Substitutions in a nanobody modelled against a Crenobacter DUF4936 protein

The target was a DUF4936 family protein from Crenobacter, possibly a single domain of it. The binder was a 123-residue nanobody, numbered sequentially along its chain.

Target sequence: MISELLVQDSKASLYVYYRPPAPSAALAREVRALQTALAVQYGVRGQLLARRDAKGETWMEVYEGLADPRAFDTALAGALAEASLSARLGARHHEWFAPYPDSD

Starting nanobody: QVQLQESGGGLVQAGGSLRLTCALSERNLDNYDFGWFRQPPGKEREFVASLNTRDGRTHYTDSVKGRFTISRDNAENTLYLQMNSLKTEDTAVYYCAALRQRPGRISPSGLYWGQGTQVTVSS

Modelled complex:
Amino acid sequence: MISELLVQDSKASLYVYYRPPAPSAALAREVRALQTALAVQYGVRGQLLARRDAKGETWMEVYEGLADPRAFDTALAGALAEASLSARLGARHHEWFAPYPDSD
Amino acid sequence: QVQLQESGGGLVQAGGSLRLTCALSERNLDNYDFGWFRQPPGKEREFVASLNTRDGRTHYTDSVKGRFTISRDNAENTLYLQMNSLKTEDTAVYYCAALRQRPGRISPSGLYWGQGTQVTVSS
């Protein structure tokens, strides 16, 4: 199902959530700077959202309406490695969504 | 370090046009990919357009497609944003950005920003 939606219309959105072991404003700024670099190269608007609870923070990156979802996912992984962010963010969970077809 | 300076902002009526200019301190534009961003009043800065100089590809956010055009002039060492059919929703401070090209992966440490130019679109 998800793979079918990603192939069908190239309008898939990527939601990436995780719990950084040591959240900070500085780390968030690094993620936002990476999102800006991706926007310049791929034209993709990124967002960084957070929710705080008693056990810490959950962060969510949002990348909507991707023209080439697979290429973007690869580029994101490369940018994280180049910025040495992967270990500091923790385990990242990727969720893909496409618009639900409600009319033809 | 490359320095960027925007100009060409101002007050314009809805339906009008403006051309923003971004002058670079370095002569070789081919070393960078470029973008225009904007910050509407009370909102976060958002992507508007980008130009990949190696392959010439451009990207635009949906709300400006067909109205805005990013381009460059190597002889003048400048980047442009042509804005046509302006709407009140286009009111923002506009920033140019340059990302230094590197072999391999993207690095945010290669990002450089201008100081911004105000665009105000009145109804």
């Amino acid at each position: 199902m998800i793979s079918e939606l990603l192939v069908q219309d190239s309008k898939a959105s990527l939601y990436v959530y995780y719990r950084p072991p040591a959240p900070s404003a500085a780390l968030a700024r690094e993620v936002r700077a990476l999102q800006t670099a991706l926007a310049v190269q791929y034209g993709v608007r990124g967002q960084l959202l957070a929710r705080r609870d008693a056990k810490g923070e959950t962060w969510m990156e949002v990348y909507e309406g991707l023209a080439d979802p697979r290429a973007f996912d690869t580029a994101l992984a490369g940018a994280l490695a180049e910025a040495s962010l992967s270990a500091r963010l923790g385990a990242r969970h990727h969720e893909w969504f496409a618009p639900y077809p409600d009319s033809d | 370090q490359v320095q960027l300076q925007e100009s060409g902002g101002g007050l314009v009526q809805a339906g009008g046009s403006l051309r923003l200019t971004c002058a670079l301190s370095e002569r070789n534009l081919d070393n960078y990919d470029f973008g225009w961003f904007r910050q509407p009043p009370g909102k976060e800065r958002e992507f508007v357009a980008s130009l990949n100089t190696r392959d010439g590809r451009t990207h635009y956010t949906d709300s400006v497609k067909g109205r805005f055009t990013i381009s460059r002039d190597n002889a003048e060492n400048t980047l442009y944003l042509q804005m046509n059919s302006l709407k009140t929703e286009d009111t923002a401070v506009y920033y140019c950005a340059a990302l230094r090209q590197r072999p391999g992966r993207i690095s945010p440490s290669g990002l450089y920003w201008g100081q911004g130019t105000q665009v105000t679109v009145s109804s």

The site comprised a target helix including A33 to Y42, the following loop at G43 and R45, and a second helical stretch around E82. Nothing was measured in the laboratory, and all structures and effects on binding are computational predictions. Each mutant was compared with the template, the best design up to that point. Substitutions always refer to the nanobody, and residues of its partner are marked as the target's.

S50Y+H59N+R105N ranked far worse, and no reliable complex emerged. In the template, CDR2 residue S50 hydrogen-bonded to the backbone of target V40, H59 lay against target Y42 and G43, and R105 in CDR3 met target E82. Tyrosine may have crowded the serine's position, although its effect was not isolated.

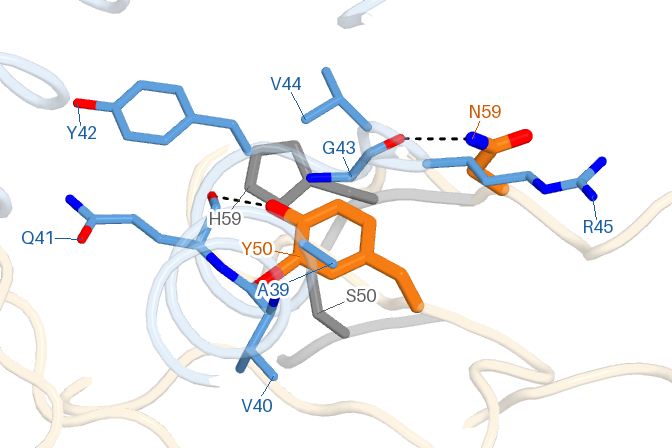
S50Y and H59N near target A39 to R45, with old side chains gray, new ones orange and target residues blue. The close-ups each come from a single predicted structure, whose polar contacts are dashed; the text counts only contacts that most of the models share.

N28S+I106V+S109A strengthened predicted binding and became the template. In CDR3, I106 had rested on target A37, L38, Q41 and Y42, whereas the shorter valine kept A37 and L38. Positions 28 and 109 made no lasting contact before or after, so the contacts did not explain the gain.

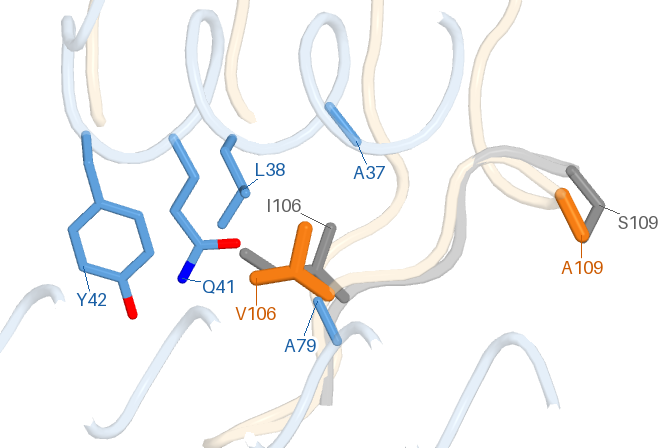
I106V and S109A beside target A37, L38, Q41, Y42 and A79.

H59L ranked worse. Leucine reached target Y42 and G43 just as histidine had, suggesting that the flat, polar ring suited the end of this helix better than a branched hydrocarbon.

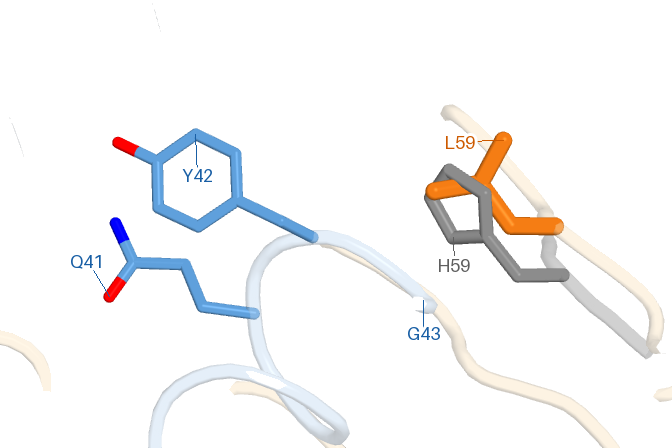
H59L beside target Q41, Y42 and G43.

With S50F+S107N+P108F, predicted binding was far weaker and the nanobody could not be placed reliably. In the template's CDR3, S107 touched target E82 and P108 sat against target A33 and L34. Either new phenylalanine may have been too bulky for a position so close to the helix.

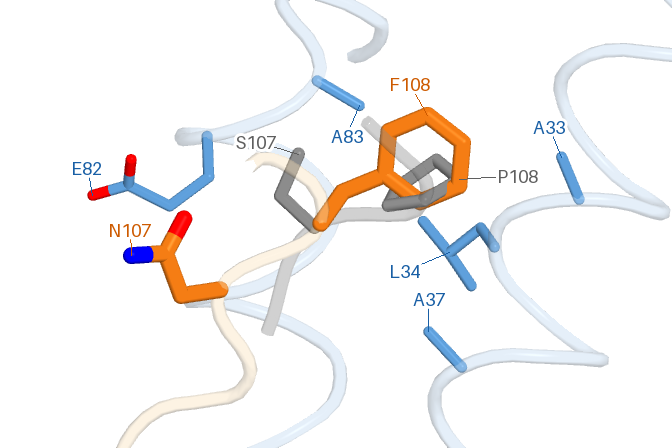
P108F and S107N near target A33, L34, A37, E82 and A83.

N52L ranked better and was carried forward. The CDR2 asparagine had only grazed target Q41 in the template, while leucine packed against it, and nanobody D33 in CDR1 gained a hydrogen bond to the same glutamine. Leucine may have held Q41 in place for that bond. The gain came despite nanobody K65 approaching the similarly charged target K11.

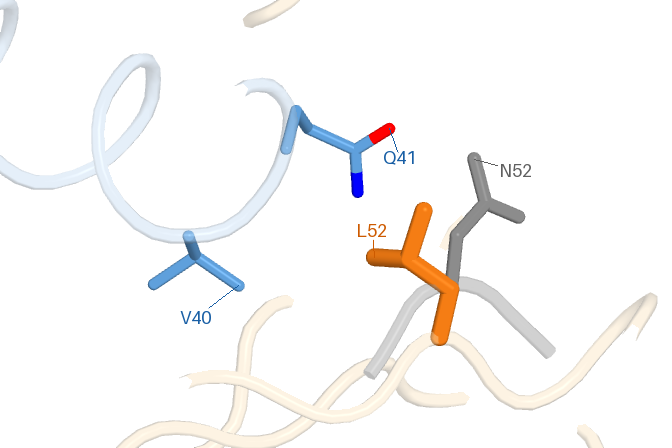
N52L beside target V40 and Q41.

D33G+V106A+S107R weakened predicted binding. Glycine gave up the hydrogen bond to target Q41, although nanobody Q101 supplied another. A106 left target A37, L38 and Q41 for G78 and A79, and both it and R107 formed backbone hydrogen bonds with target E82. With P108 also leaving target A33 and L34, CDR3 appeared to have slipped into a less favorable position.

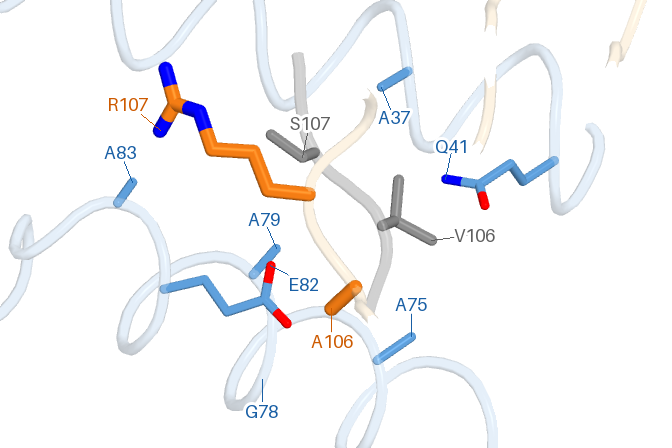
V106A and S107R near target A37, Q41, G78, A79, E82 and A83.

H59V+L99V+P108I ranked far worse. V59 kept target G43 but lost Y42, and V99 in CDR3 kept target A37 and V40 but lost the leucine's contact with Q41. I108 added target A83, while R105 left target E82 and V106 left target Q41. The shorter side chains at 59 and 99 may have loosened the fit around the helix end.

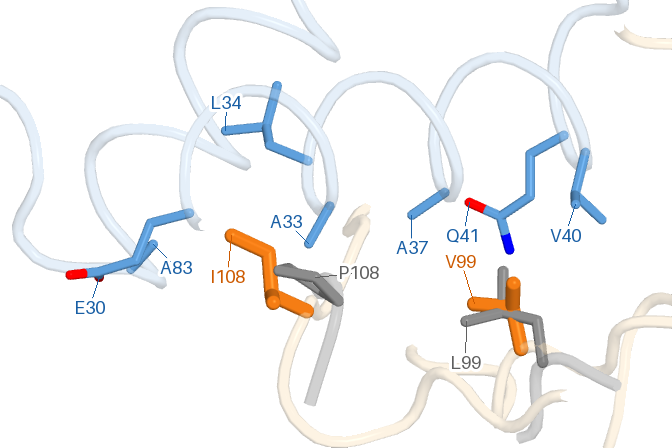
P108I and L99V near target A33, L34, A37, V40, Q41 and A83.

N31R+D33N+V106I left the ranking essentially unchanged, and the template was retained. Position 31 stayed clear of the target, and N33 preserved the hydrogen bond to target Q41, which evidently did not require a charge. I106 touched target A37 and Q41 but not L38, and L99 lost target Q41.

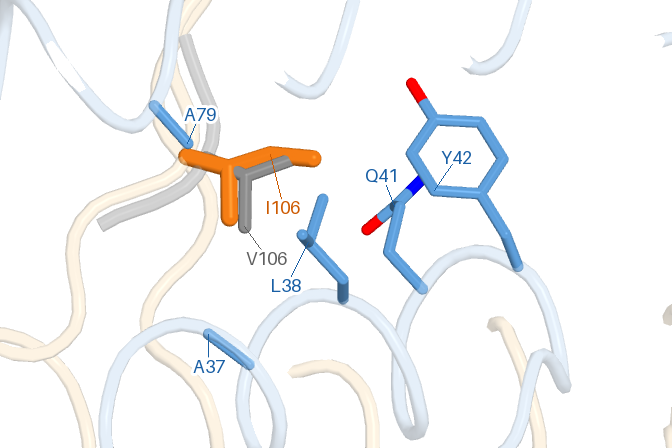
V106I beside target A37, L38, Q41, Y42 and A79.

Predicted binding fell sharply with F34I+S50D+L99F, which gave no dependable pose. Nanobody F34 in CDR1 had only brushed target V40, but S50 and L99 both packed against it. A charge beside that hydrophobic residue, or a rigid ring replacing leucine, could have disrupted the fit.

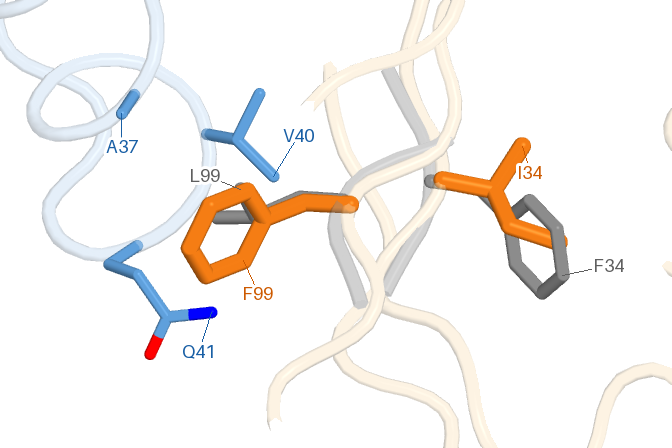
L99F and F34I, laid onto the template's pose, near target A37, V40 and Q41.

S50G+R105Q+L111V ranked far worse. Glycine lost the hydrogen bond to the backbone of target V40 and most of the packing there. Q105 scarcely reached target E82, and the salt bridge from nanobody R102 to that glutamate disappeared. V111 in CDR3 kept target T36 but traded A37 for A33. Losing polar anchors on both helices plausibly accounted for the drop.

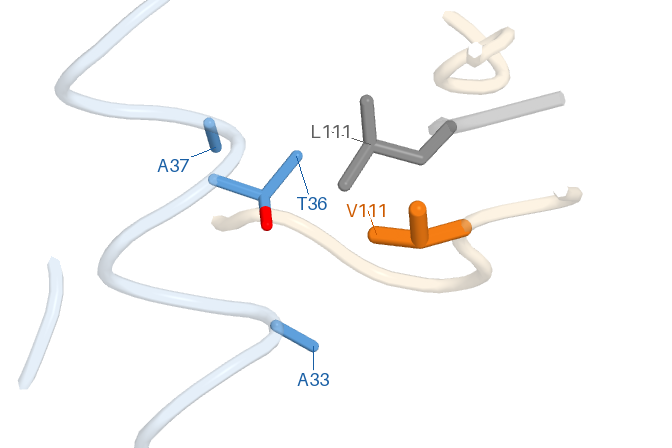
L111V beside target A33, T36 and A37.

L29F+N31S+P108A gave stronger predicted binding and became the template. Neither CDR1 position held a steady target contact before or after. A108 kept target A33 without the proline's contact with L34, and L111 lost target A37. The contacts did not account for the gain; loop conformation may have contributed, but no single substitution could be credited.

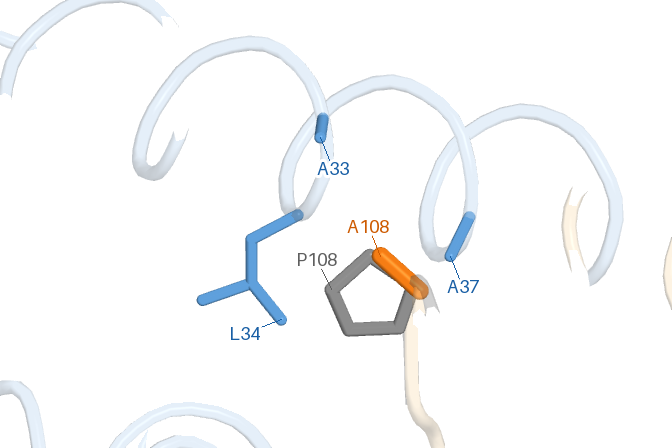
P108A beside target A33, L34 and A37.

F34Q+R105I+V106L ranked worse. Nanobody position 34 remained marginal to target V40, and L106 added target A79 to the valine's contacts. R105 had packed against target G78 and E82 and formed a salt bridge with E82, whereas isoleucine merely touched the glutamate. The missing charge pair was a plausible cause, though not an isolated one.

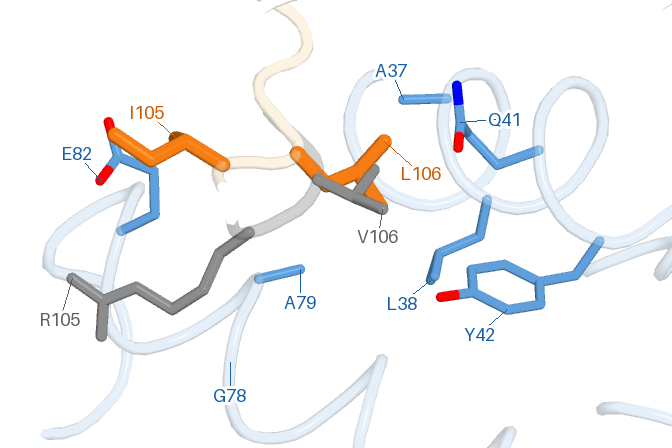
V106L and R105I near target A37, L38, Q41, Y42, G78, A79 and E82.

For S50R+L99W+R102D, predicted binding was much weaker, with no trustworthy complex. Large side chains replaced the serine and leucine against target V40, probably crowding it. Aspartate at 102 also put a negative charge where arginine had paired with target E82.

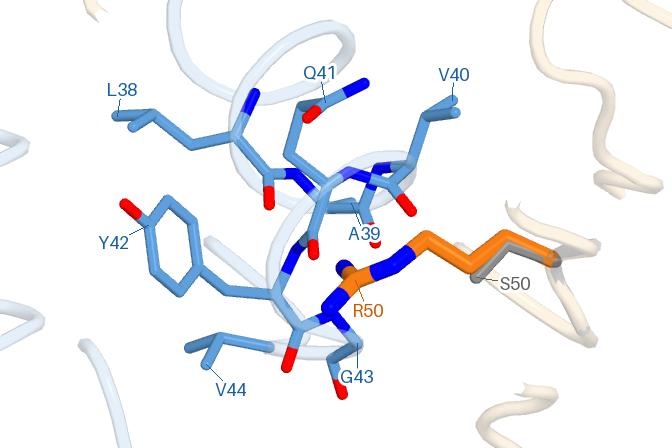
S50R, laid onto the template's pose, near target L38 to V44.

L52D ranked worse. Unlike leucine, aspartate made no steady contact with target Q41, and both the D33 hydrogen bond and the L99 packing against that residue were lost. This supported the inference that a hydrophobic side chain at 52 helped organize the nanobody around the glutamine.

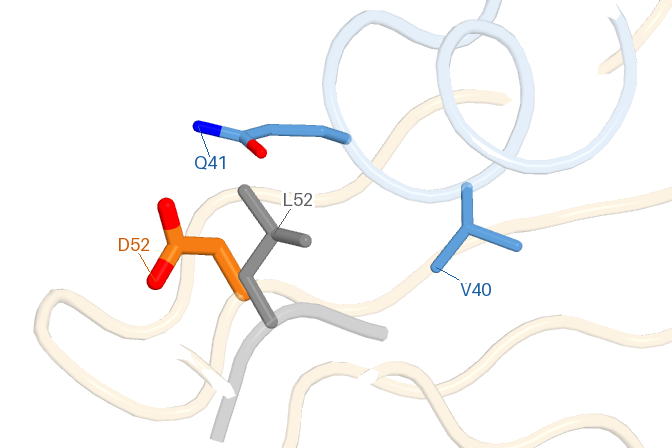
L52D beside target V40 and Q41.

F29L+L52N+V106P made predicted binding far weaker. Position 29 stayed off the target, and P106 added target Y42 and A79 to the valine's contacts. However, N52 hardly touched target Q41, D33 and L99 lost their hold on it, and S50 lost its hydrogen bond to target V40. The losses at Q41 echoed L52D, and proline may also have constrained CDR3.

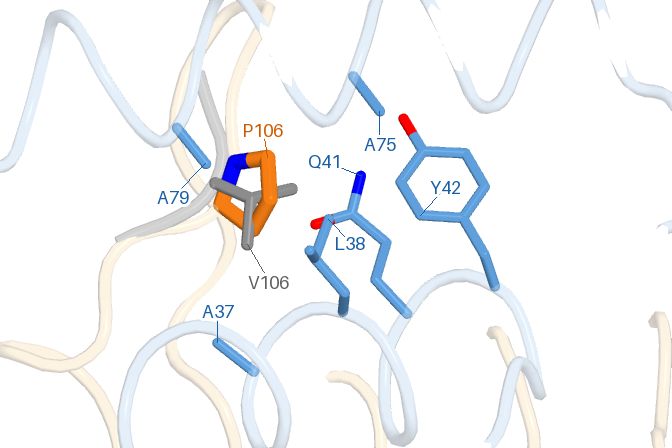
V106P beside target A37, L38, Q41, Y42, A75 and A79.

L99Y alone ranked far worse. Tyrosine retained target A37 and Q41 but lost V40. The large penalty from this single substitution suggested that the position depended on leucine's particular size and shape against the helix.

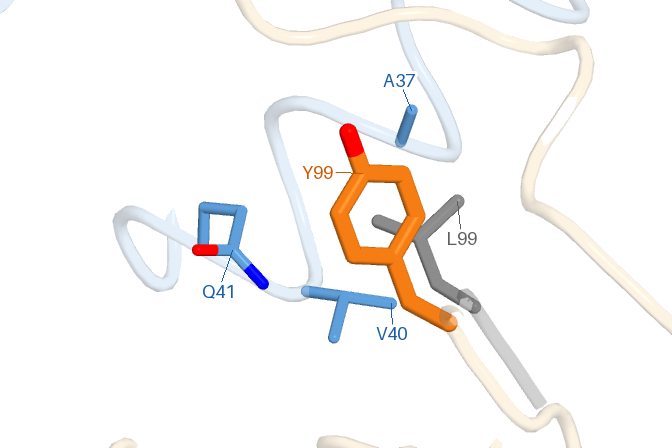
L99Y beside target A37, V40 and Q41.

Predicted binding was weaker with L111Y. Tyrosine kept target T36 and added A33, and V106 gained target A79, but L99 came away from target V40 and Q41. The larger ring may have gained contact at the edge by displacing the center of the interface.

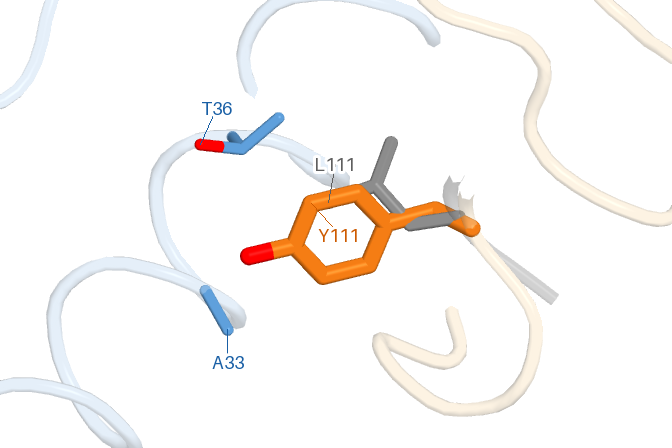
L111Y beside target A33 and T36.

S50Y+L99M+R105H ranked far worse. Methionine preserved the leucine's contacts, but Y50 shifted its packing and backbone hydrogen bond from target V40 to G43. Nanobody H59 lost target Y42 and G43, and framework F47 lost target A39, consistent with tyrosine pushing its neighbors away. H105 also lacked the salt bridge to target E82.

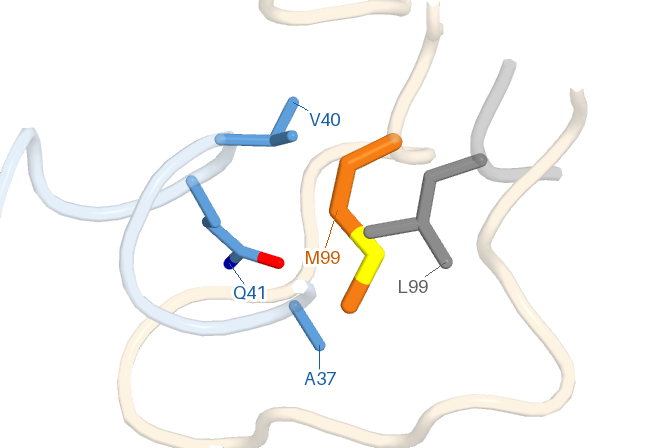
L99M beside target A37, V40 and Q41.

V106K weakened predicted binding. Lysine abandoned target A37, L38 and Q41 to lie against E82, while R102 lost its salt bridge there and L52 lost target Q41. The added positive charge seemed to compete with an existing partner while vacating a largely hydrophobic patch.

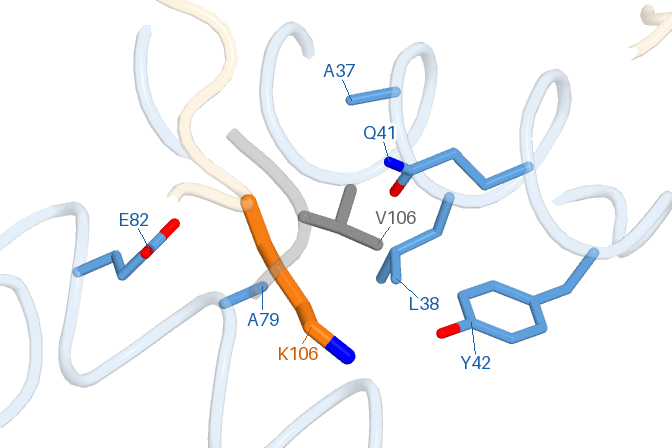
V106K near target A37, L38, Q41, Y42, A79 and E82.

The best design overall combined N28S+L29F+N31S+N52L+I106V+P108A+S109A. It ranked far better than the starting nanobody, and its interface was predicted with confidence.

Final nanobody: QVQLQESGGGLVQAGGSLRLTCALSERSFDSYDFGWFRQPPGKEREFVASLLTRDGRTHYTDSVKGRFTISRDNAENTLYLQMNSLKTEDTAVYYCAALRQRPGRVSAAGLYWGQGTQVTVSS

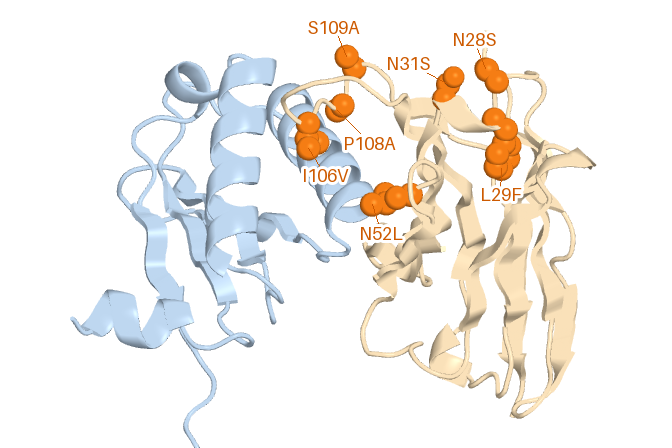
The final complex, with the target pale blue, the nanobody pale orange and side chains that differ from the start shown as orange spheres.

The predictions favored a close, mostly hydrophobic fit along the target helix from A33 to Y42. Nanobody L99 covered target A37, V40 and Q41, and V106 covered target A37, L38 and Q41, with isoleucine apparently tolerated at 106. A108 met target A33, L111 and framework W113 met target T36, and framework F37 and F47, which were never varied, covered target T36, A39, V40 and G43 between them. At target Q41, the preferred arrangement was leucine at 52 with a hydrogen-bonding aspartate or asparagine at 33.

The predictions also favored keeping a small hydroxyl side chain at 50 for the backbone of target V40, histidine at 59 against target Y42 and G43, and arginines at 102 and 105 for target E82. Support for S50 and the arginines came only from combined substitutions. The changes to avoid were tyrosine at 99 or 111, aspartate at 52, leucine at 59, lysine at 106 and, probably, added bulk at 50. Reaching more target residues did not help when it disturbed the contacts around target V40 and Q41.